# Mutating a nanobody against ribosomal protein uL18

The target is bacterial large ribosomal subunit protein uL18: MNDKKQSRLRRARKARSSMRRKGVSRLCVFRTPRHIYAQIIQPTEAGDRVVASASTLDESLRGQGATGNAQAAERVGTLLAERGKQAGVTQVAFDRSGFKYHGRVKALADAARAGGLEF

The starting nanobody, numbered sequentially along the chain, is: EVQLQASGGGLVQAGGSLRLSCAASGSIRWLPIFAWYRQSPGKERELVAKSDGYESKYADSVKGRFTISNDAAKNTVDLQMNSLKPEDTAVYYCNAQTVIRSGGDFYELDVWGQGTQVTVSS

This is the structural model for those sequences.
Amino acid sequence: MNDKKQSRLRRARKARSSMRRKGVSRLCVFRTPRHIYAQIIQPTEAGDRVVASASTLDESLRGQGATGNAQAAERVGTLLAERGKQAGVTQVAFDRSGFKYHGRVKALADAARAGGLEF
Amino acid sequence: EVQLQASGGGLVQAGGSLRLSCAASGSIRWLPIFAWYRQSPGKERELVAKSDGYESKYADSVKGRFTISNDAAKNTVDLQMNSLKPEDTAVYYCNAQTVIRSGGDFYELDVWGQGTQVTVSS
């Protein structure tokens, strides 16, 4: 249990260090059993700035069924892509926060790409 | 640890205005979903206004009179209350649903502030 969490966190730190060196915007994803969250984070001289976010808690996504499945993650990805483009960001690095690229994380990423984000 | 501090309550005459403010303190914060609830004596706590930073939702009884504003950079939410009525008398509570990063990991939080009394006299 603790070892899996520590391994995930180590993976997250390594990926973020690489992205930070490139100075690119990040699509950061994290999940819990009930919800999935995503943000586009843009590095600036004053620090990281969240320029778009979406989650299964958003008002525009409420009442559309269960929040802990791949379909909900897909809706979050679609909404995040719309909000990211409205904020002028289309190119991002995908930061999966050390989670494996499958299930809900993959569904969100696929939907974000279909919505026009490039990564 | 994240804590919410609500302020701005008080006594005001009907037709007057008040501005409530709620500040989140603690560790690094993500864009929160802020809400204001209120509770009158003998009634259940009810949603007054809610904002996810993109859309706002209001109780029917306050639409057009109250405005919620969210400042994600400062982790604050304000509730501007205009044209106050005696029926608005209640204890007002702020709430945040957010994800924080602590110890290199993520944690969901559903945090409630202590109430601030709003009393509207005739």

All the structures and binding outcomes below come from computation, and none has been measured.

## 1. K57R

K57, in the binder's CDR2, rests against target E59. With arginine in its place, predicted affinity increases.

R57 forms a salt bridge with target E59 and also contacts target R62, despite their shared positive charge. Nearby, binder E55 gains a hydrogen bond to target S60. Lysine is positive too, so the advantage probably comes from arginine's reach and its broad guanidinium group, which pairs well with a carboxylate. This candidate becomes the parent, the design on which further mutations are made.

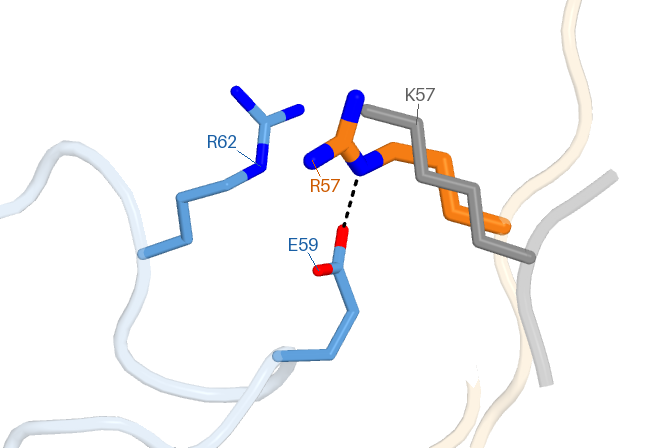
K57R beside target E59 and R62, with the old side chain in gray, the new one in orange and target residues in blue. Only one of the repeated predictions is pictured each time, with dashes for its possible hydrogen bonds; the text counts only contacts that most of the models share.

## 2. R57N

Asparagine replaces the binder arginine that pairs with target E59 and lies against target R62. The candidate ranks lower than the parent.

N57 still touches E59 and hydrogen bonds to it, but the salt bridge and R62 contact are gone, as is the bond from binder E55 to target S60. A short, neutral amide seems a poor substitute for the charge pair. R57 stays.

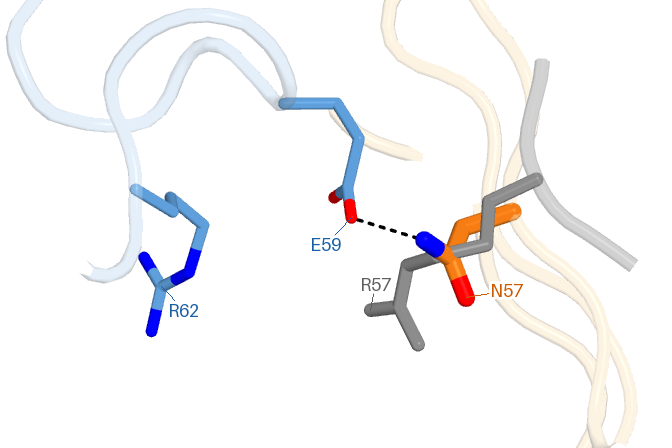
R57N with target E59 and R62.

## 3. G103N and E108V

Both mutations are in CDR3, where G103 only grazes target L9, while E108 sits against target T32 and Y37 and hydrogen bonds to both. The modelled interaction gets weaker.

N103 finds no lasting partner. V108 contacts target F30 and Y37, but its side chain cannot hydrogen bond, and the backbone of binder R29 loses its bond to target Q39. Losing the glutamate's bonds is a plausible cause, although G103N may contribute. Neither mutation is kept.

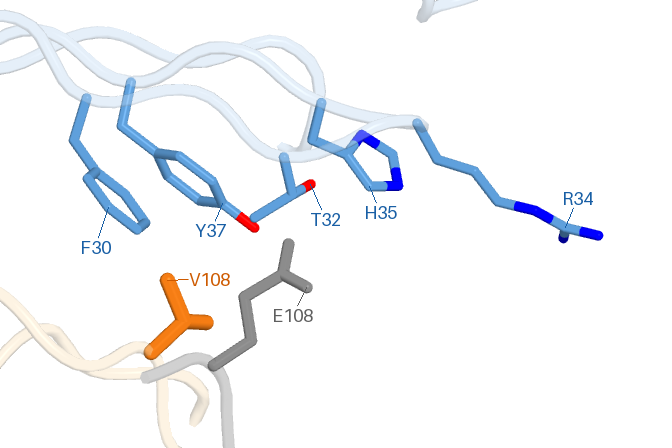
E108V among target F30, T32, R34, H35 and Y37.

## 4. V99L and F106Y

In the parent's CDR3, V99 touches target Y37 and F106 leans on target F30. When they become leucine and tyrosine, the modelled interface improves.

L99 reaches both target rings, F30 and Y37, and Y106 keeps the F30 contact. Elsewhere, binder L31 meets target S53, while binder R29 loses its backbone bond to target Q39. The longer leucine may cover the aromatic patch better, but the effects of the two mutations cannot be separated. Both carry forward.

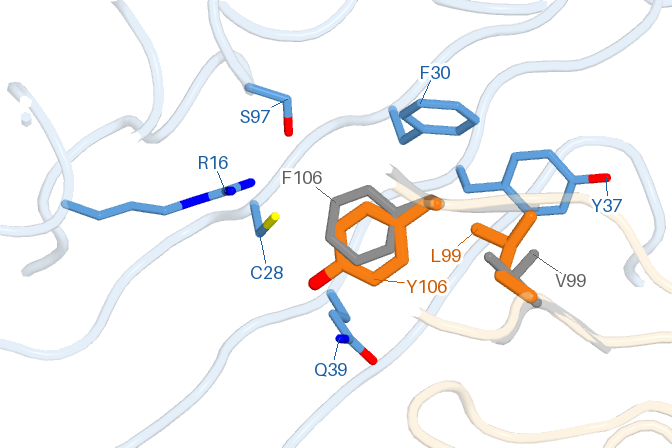
V99L and F106Y with nearby target residues, including F30, Y37 and Q39.

## 5. R57T and D105E

This candidate alters two charged binder positions: R57, which pairs with target E59, and CDR3's D105, which forms salt bridges with K5 and R8 on a target helix and touches K5 and L9. Predicted affinity decreases sharply.

No reliable binding pose emerges, so there are no new contacts to interpret. Threonine cannot supply arginine's charge, and glutamate holds its charge farther out than aspartate. Either could matter, and the parent is unchanged.

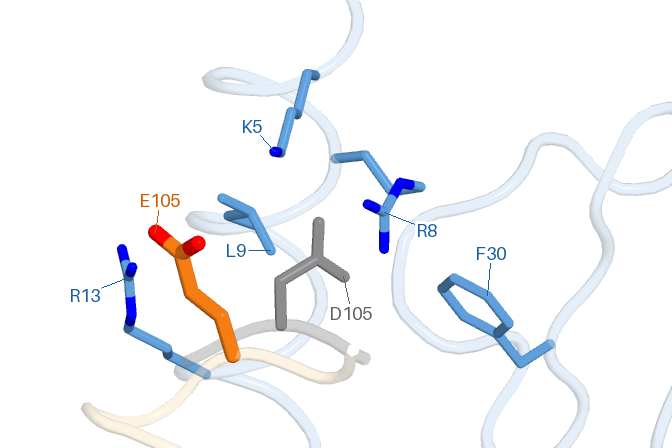
D105E with target K5, R8, L9, R13 and F30.

## 6. W30F

Binder W30, in CDR1, lies along the target strand carrying Y37, A38 and Q39. The phenylalanine version ranks lower.

Of those residues, the smaller ring touches only Q39. Binder L31 also loses target S53, and binder D105 loses its packing against target K5. A new backbone hydrogen bond from binder G104 to target R16 and a contact between binder Y106 and target C28 apparently fail to offset the reduced coverage of the strand. The parent keeps W30.

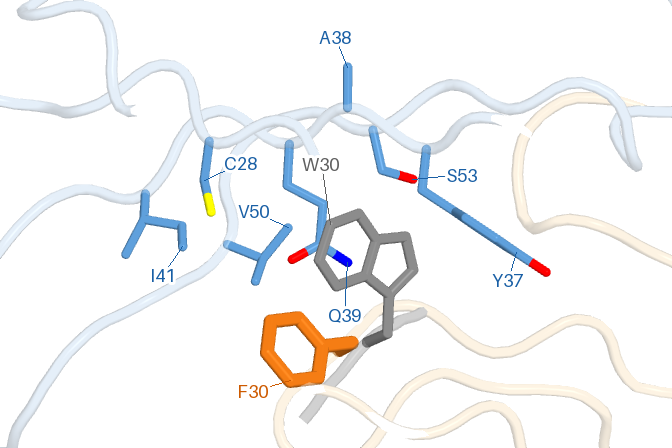
W30F with surrounding target residues, including Y37, A38, Q39 and S53.

## 7. W30F and L31P

Here W30F comes with proline in place of the neighboring binder L31. In the parent, W30 covers target Y37, A38 and Q39, and L31 touches target S53. The modelled interaction gets stronger.

Binder F30 now spans target Y37, A38 and Q39 plus S53, A54 and S55 on another strand. P31 sits against target V50 and S53, and binder R29 regains its backbone bond to target Q39.

Proline is the only difference from candidate 6, and its restricted backbone may shape CDR1 so that the phenyl ring can settle across both strands. L31P is not tested with tryptophan, so its value alone is unknown. The pair joins the parent.

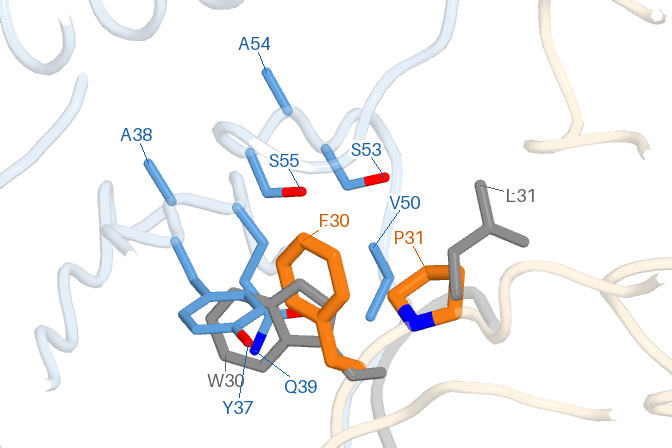
W30F and L31P with target Y37, A38, Q39, V50, S53, A54 and S55.

## 8. L99W

Tryptophan replaces binder L99, which nestles against target F30 and Y37. The modelled interface deteriorates substantially.

W99 touches the same two rings, while binder P31 loses contact with target S53. That small change hardly explains so large a drop, though the bulky indole may keep CDR1 from seating closely. L99 is retained.

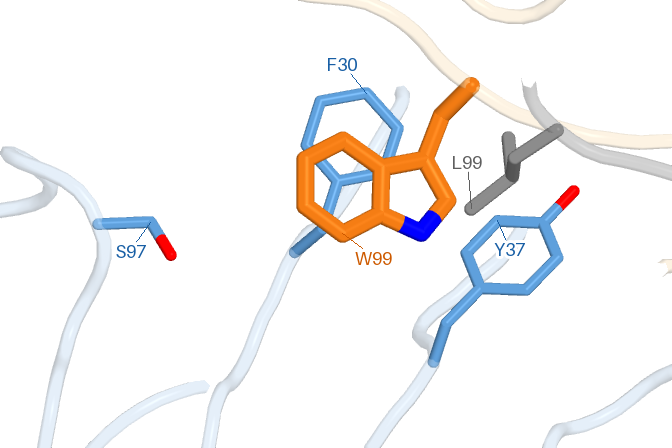
L99W beside target F30, Y37 and S97.

## 9. D105Y

Binder D105, the salt-bridge partner of target K5 and R8, becomes tyrosine. Predicted affinity is essentially unchanged, and the parent stays as it is.

Y105 makes no persistent contact with the target, while binder D52 picks up one with target D58. The lost salt bridges may be worth little, as is common for charge pairs exposed to water. This makes R57T the likelier culprit in candidate 5, without clearing D105E.

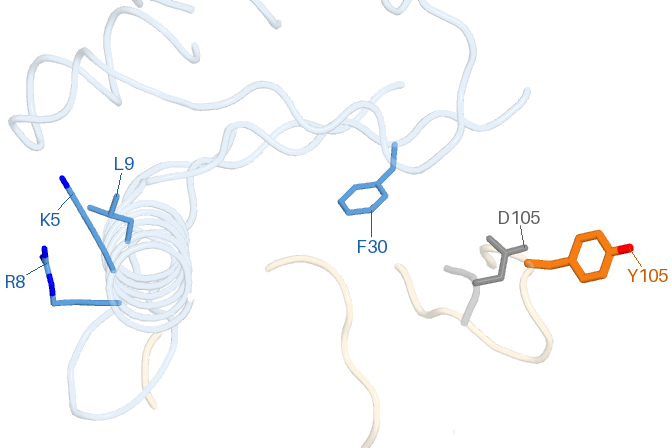
D105Y with target K5, R8, L9 and F30.

## 10. Y54Q and E108Y

In CDR2, Y54 hydrogen bonds to the backbone of target S53 and rests on target R83. In CDR3, E108 bonds to target T32 and Y37. With glutamine and tyrosine at these positions, the candidate ranks far lower.

Its placement on the target is too uncertain to assign contacts. Glutamine lacks the ring that lies against R83, and tyrosine may fit poorly where a carboxylate meets two hydroxyl-bearing residues. The loss cannot be pinned on either alone, and both mutations are dropped.

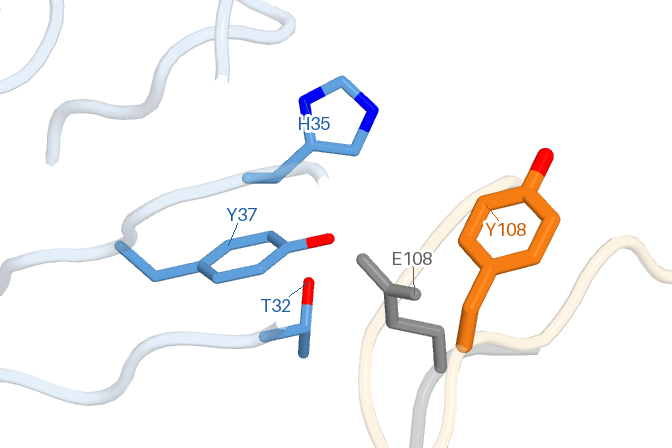
E108Y laid onto the parent's pose, with target T32, H35 and Y37.

## 11. F30T

Binder F30, whose ring bridges target Y37 to Q39 and S53 to S55, is changed to threonine. There is a large decrease in predicted affinity.

T30 makes only a hydrogen bond to target Q39. Its neighbors suffer too: binder R29 loses its backbone bond to Q39, and binder P31 loses target S53. Broad packing at this site appears to support the surrounding loop in a way that a small polar residue cannot. Phenylalanine stays.

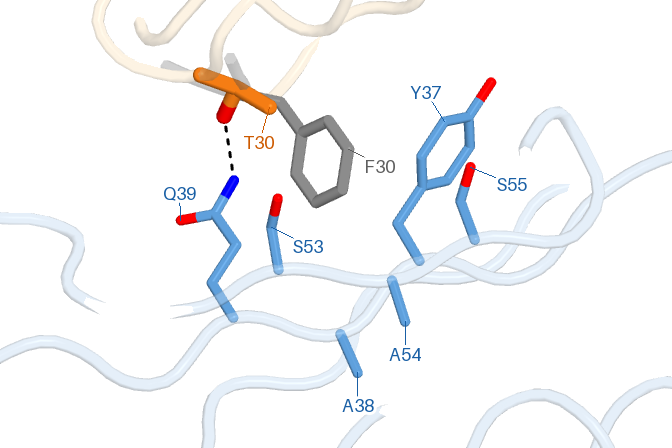
F30T with target Y37, A38, Q39, S53, A54 and S55.

## 12. D52Y

Binder D52, in CDR2, hydrogen bonds to the backbone of target E59 while sitting near the like-charged target D58. On mutation to tyrosine, the modelled interaction gets much weaker.

The prediction settles on no dependable pose. Removing a negative charge beside D58 might look helpful, but aspartate is well suited to accepting a bond from a backbone NH, and a large ring probably cannot reproduce that geometry. The mutation is discarded.

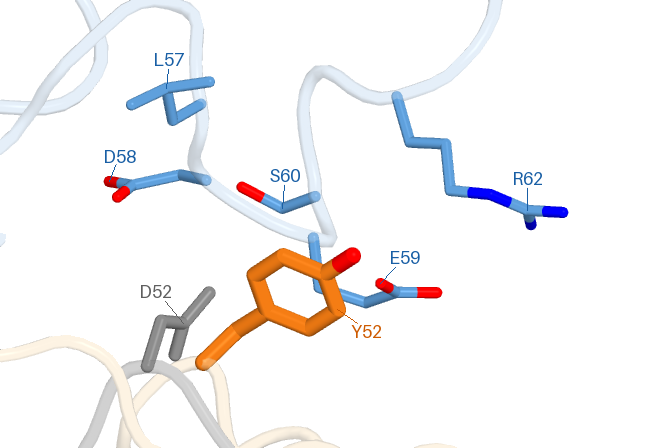
D52Y superimposed on the parent's pose, with target L57, D58, E59, S60 and R62.

## 13. D52E

Glutamate preserves the charge of binder D52 and adds one methylene to the side chain that bonds to the target E59 backbone. This candidate ranks far below the parent.

Again the pose is unresolved. Since keeping the charge is not enough, both substitutions suggest a site that depends on aspartate's short length and precise geometry. D52 remains.

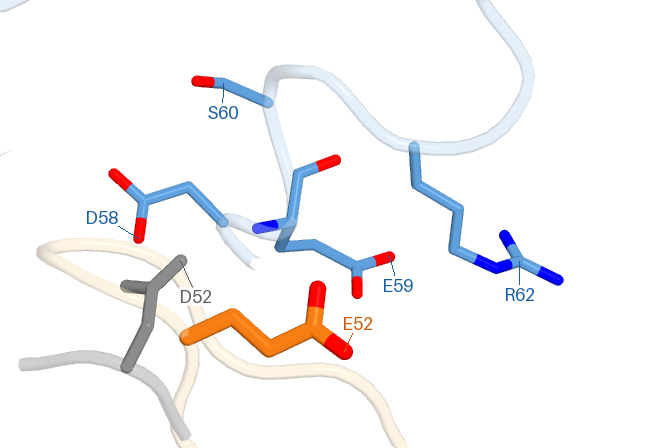
D52E laid onto the parent's pose, with target D58, E59, S60 and R62.

## 14. R57M and E108M

Methionine replaces both binder R57, the partner of target E59, and binder E108, the partner of target T32 and Y37. Predicted affinity decreases steeply.

No trustworthy arrangement of the complex is found. Methionine offers length and flexibility but no charge and little hydrogen bonding, so the result fits a need for polar chemistry at one or both sites. The parent keeps both residues.

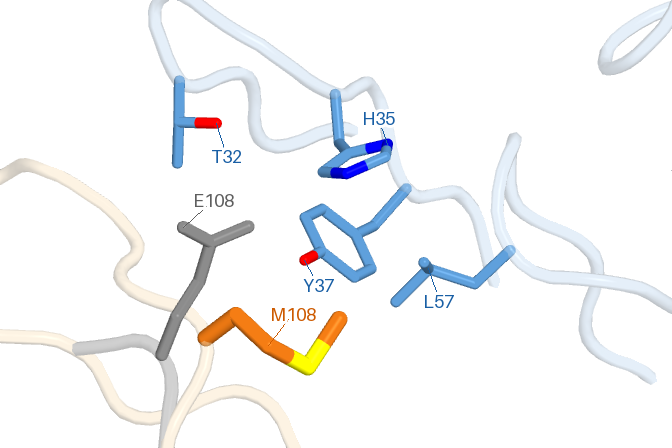
E108M placed on the parent's pose, with target T32, H35, Y37 and L57.

## 15. R29V

Binder R29, in CDR1, contacts the target through a backbone hydrogen bond to Q39. With valine here, the candidate ranks higher.

V29 makes the same bond, so the contacts do not explain the gain. A branched side chain might steady the loop, or shedding a positive charge might help against an arginine-rich target, but both ideas are speculative. R29V carries forward.

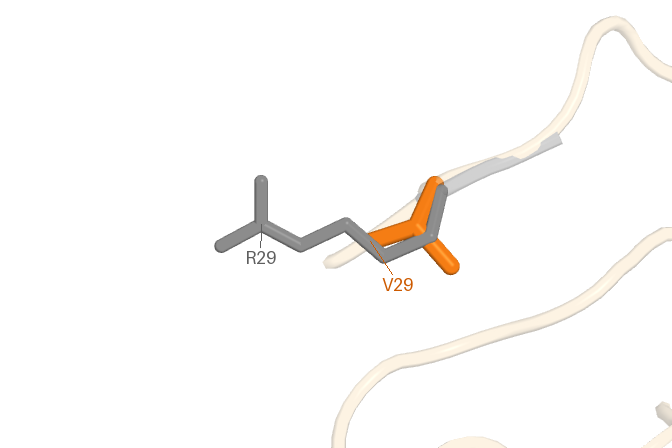
R29V, with no target residue near enough to be drawn.

## 16. F30I and D52L

Isoleucine replaces binder F30, which covers target Y37, A38, Q39, S53 and S55. Leucine replaces binder D52, which touches target D58 and bonds to the target E59 backbone. The modelled interface deteriorates severely.

The candidate has no well-defined pose. Losing the flat ring and losing the short hydrogen-bond acceptor are both plausible causes, given candidates 11 to 13, but their shares are unknown. Neither mutation is kept.

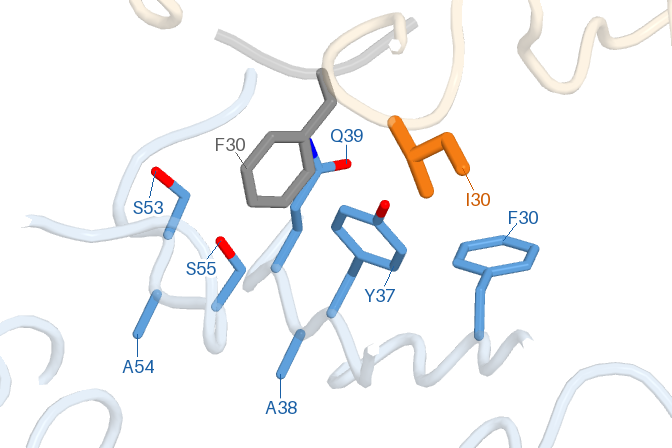
Binder F30I with target residues including Y37, A38, Q39, S53 and S55.

## The final design and what the target wants

The best design is candidate 15, which carries R29V, W30F, L31P, K57R, V99L and F106Y. It ranks far higher than the starting nanobody, and its interface is predicted with confidence.

Its sequence is: EVQLQASGGGLVQAGGSLRLSCAASGSIVFPPIFAWYRQSPGKERELVAKSDGYESRYADSVKGRFTISNDAAKNTVDLQMNSLKPEDTAVYYCNAQTLIRSGGDYYELDVWGQGTQVTVSS

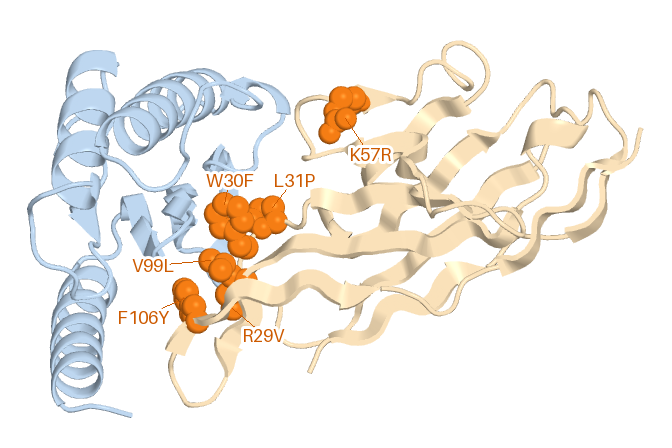
The final complex, with the target in pale blue, the binder in pale orange and side chains that differ from the start as orange spheres.

On the target's strands, the predictions favor closely fitted hydrophobic side chains. Binder F30 covers target Y37 to Q39, S53 and S55, but it does so with proline at position 31 and not with leucine. Beside them, valine is preferred to arginine at position 29. Against target F30 and Y37, the favored binder combination is L99 with Y106. The predictions argue against threonine at binder position 30 and tryptophan at 99.

Around target E59, they favor specific polar partners: arginine at binder position 57 for the side chain, and a short aspartate at 52 for the backbone, where even glutamate is poorly tolerated. Binder Y54 and E108 also look worth preserving for their hydrogen bonds, to target S53 and to target T32 and Y37 respectively, although that evidence comes only from paired mutations.

Charge alone is an unreliable guide here. Binder D105 can give up its salt bridges to a tyrosine substitution at no clear predicted cost, whereas binder D52 is favored despite its acidic neighbor on the target. Overall, the predictions favor keeping the CDR1 ring seated across the strands and preserving the length and chemistry of the CDR2 side chains that hold target E59.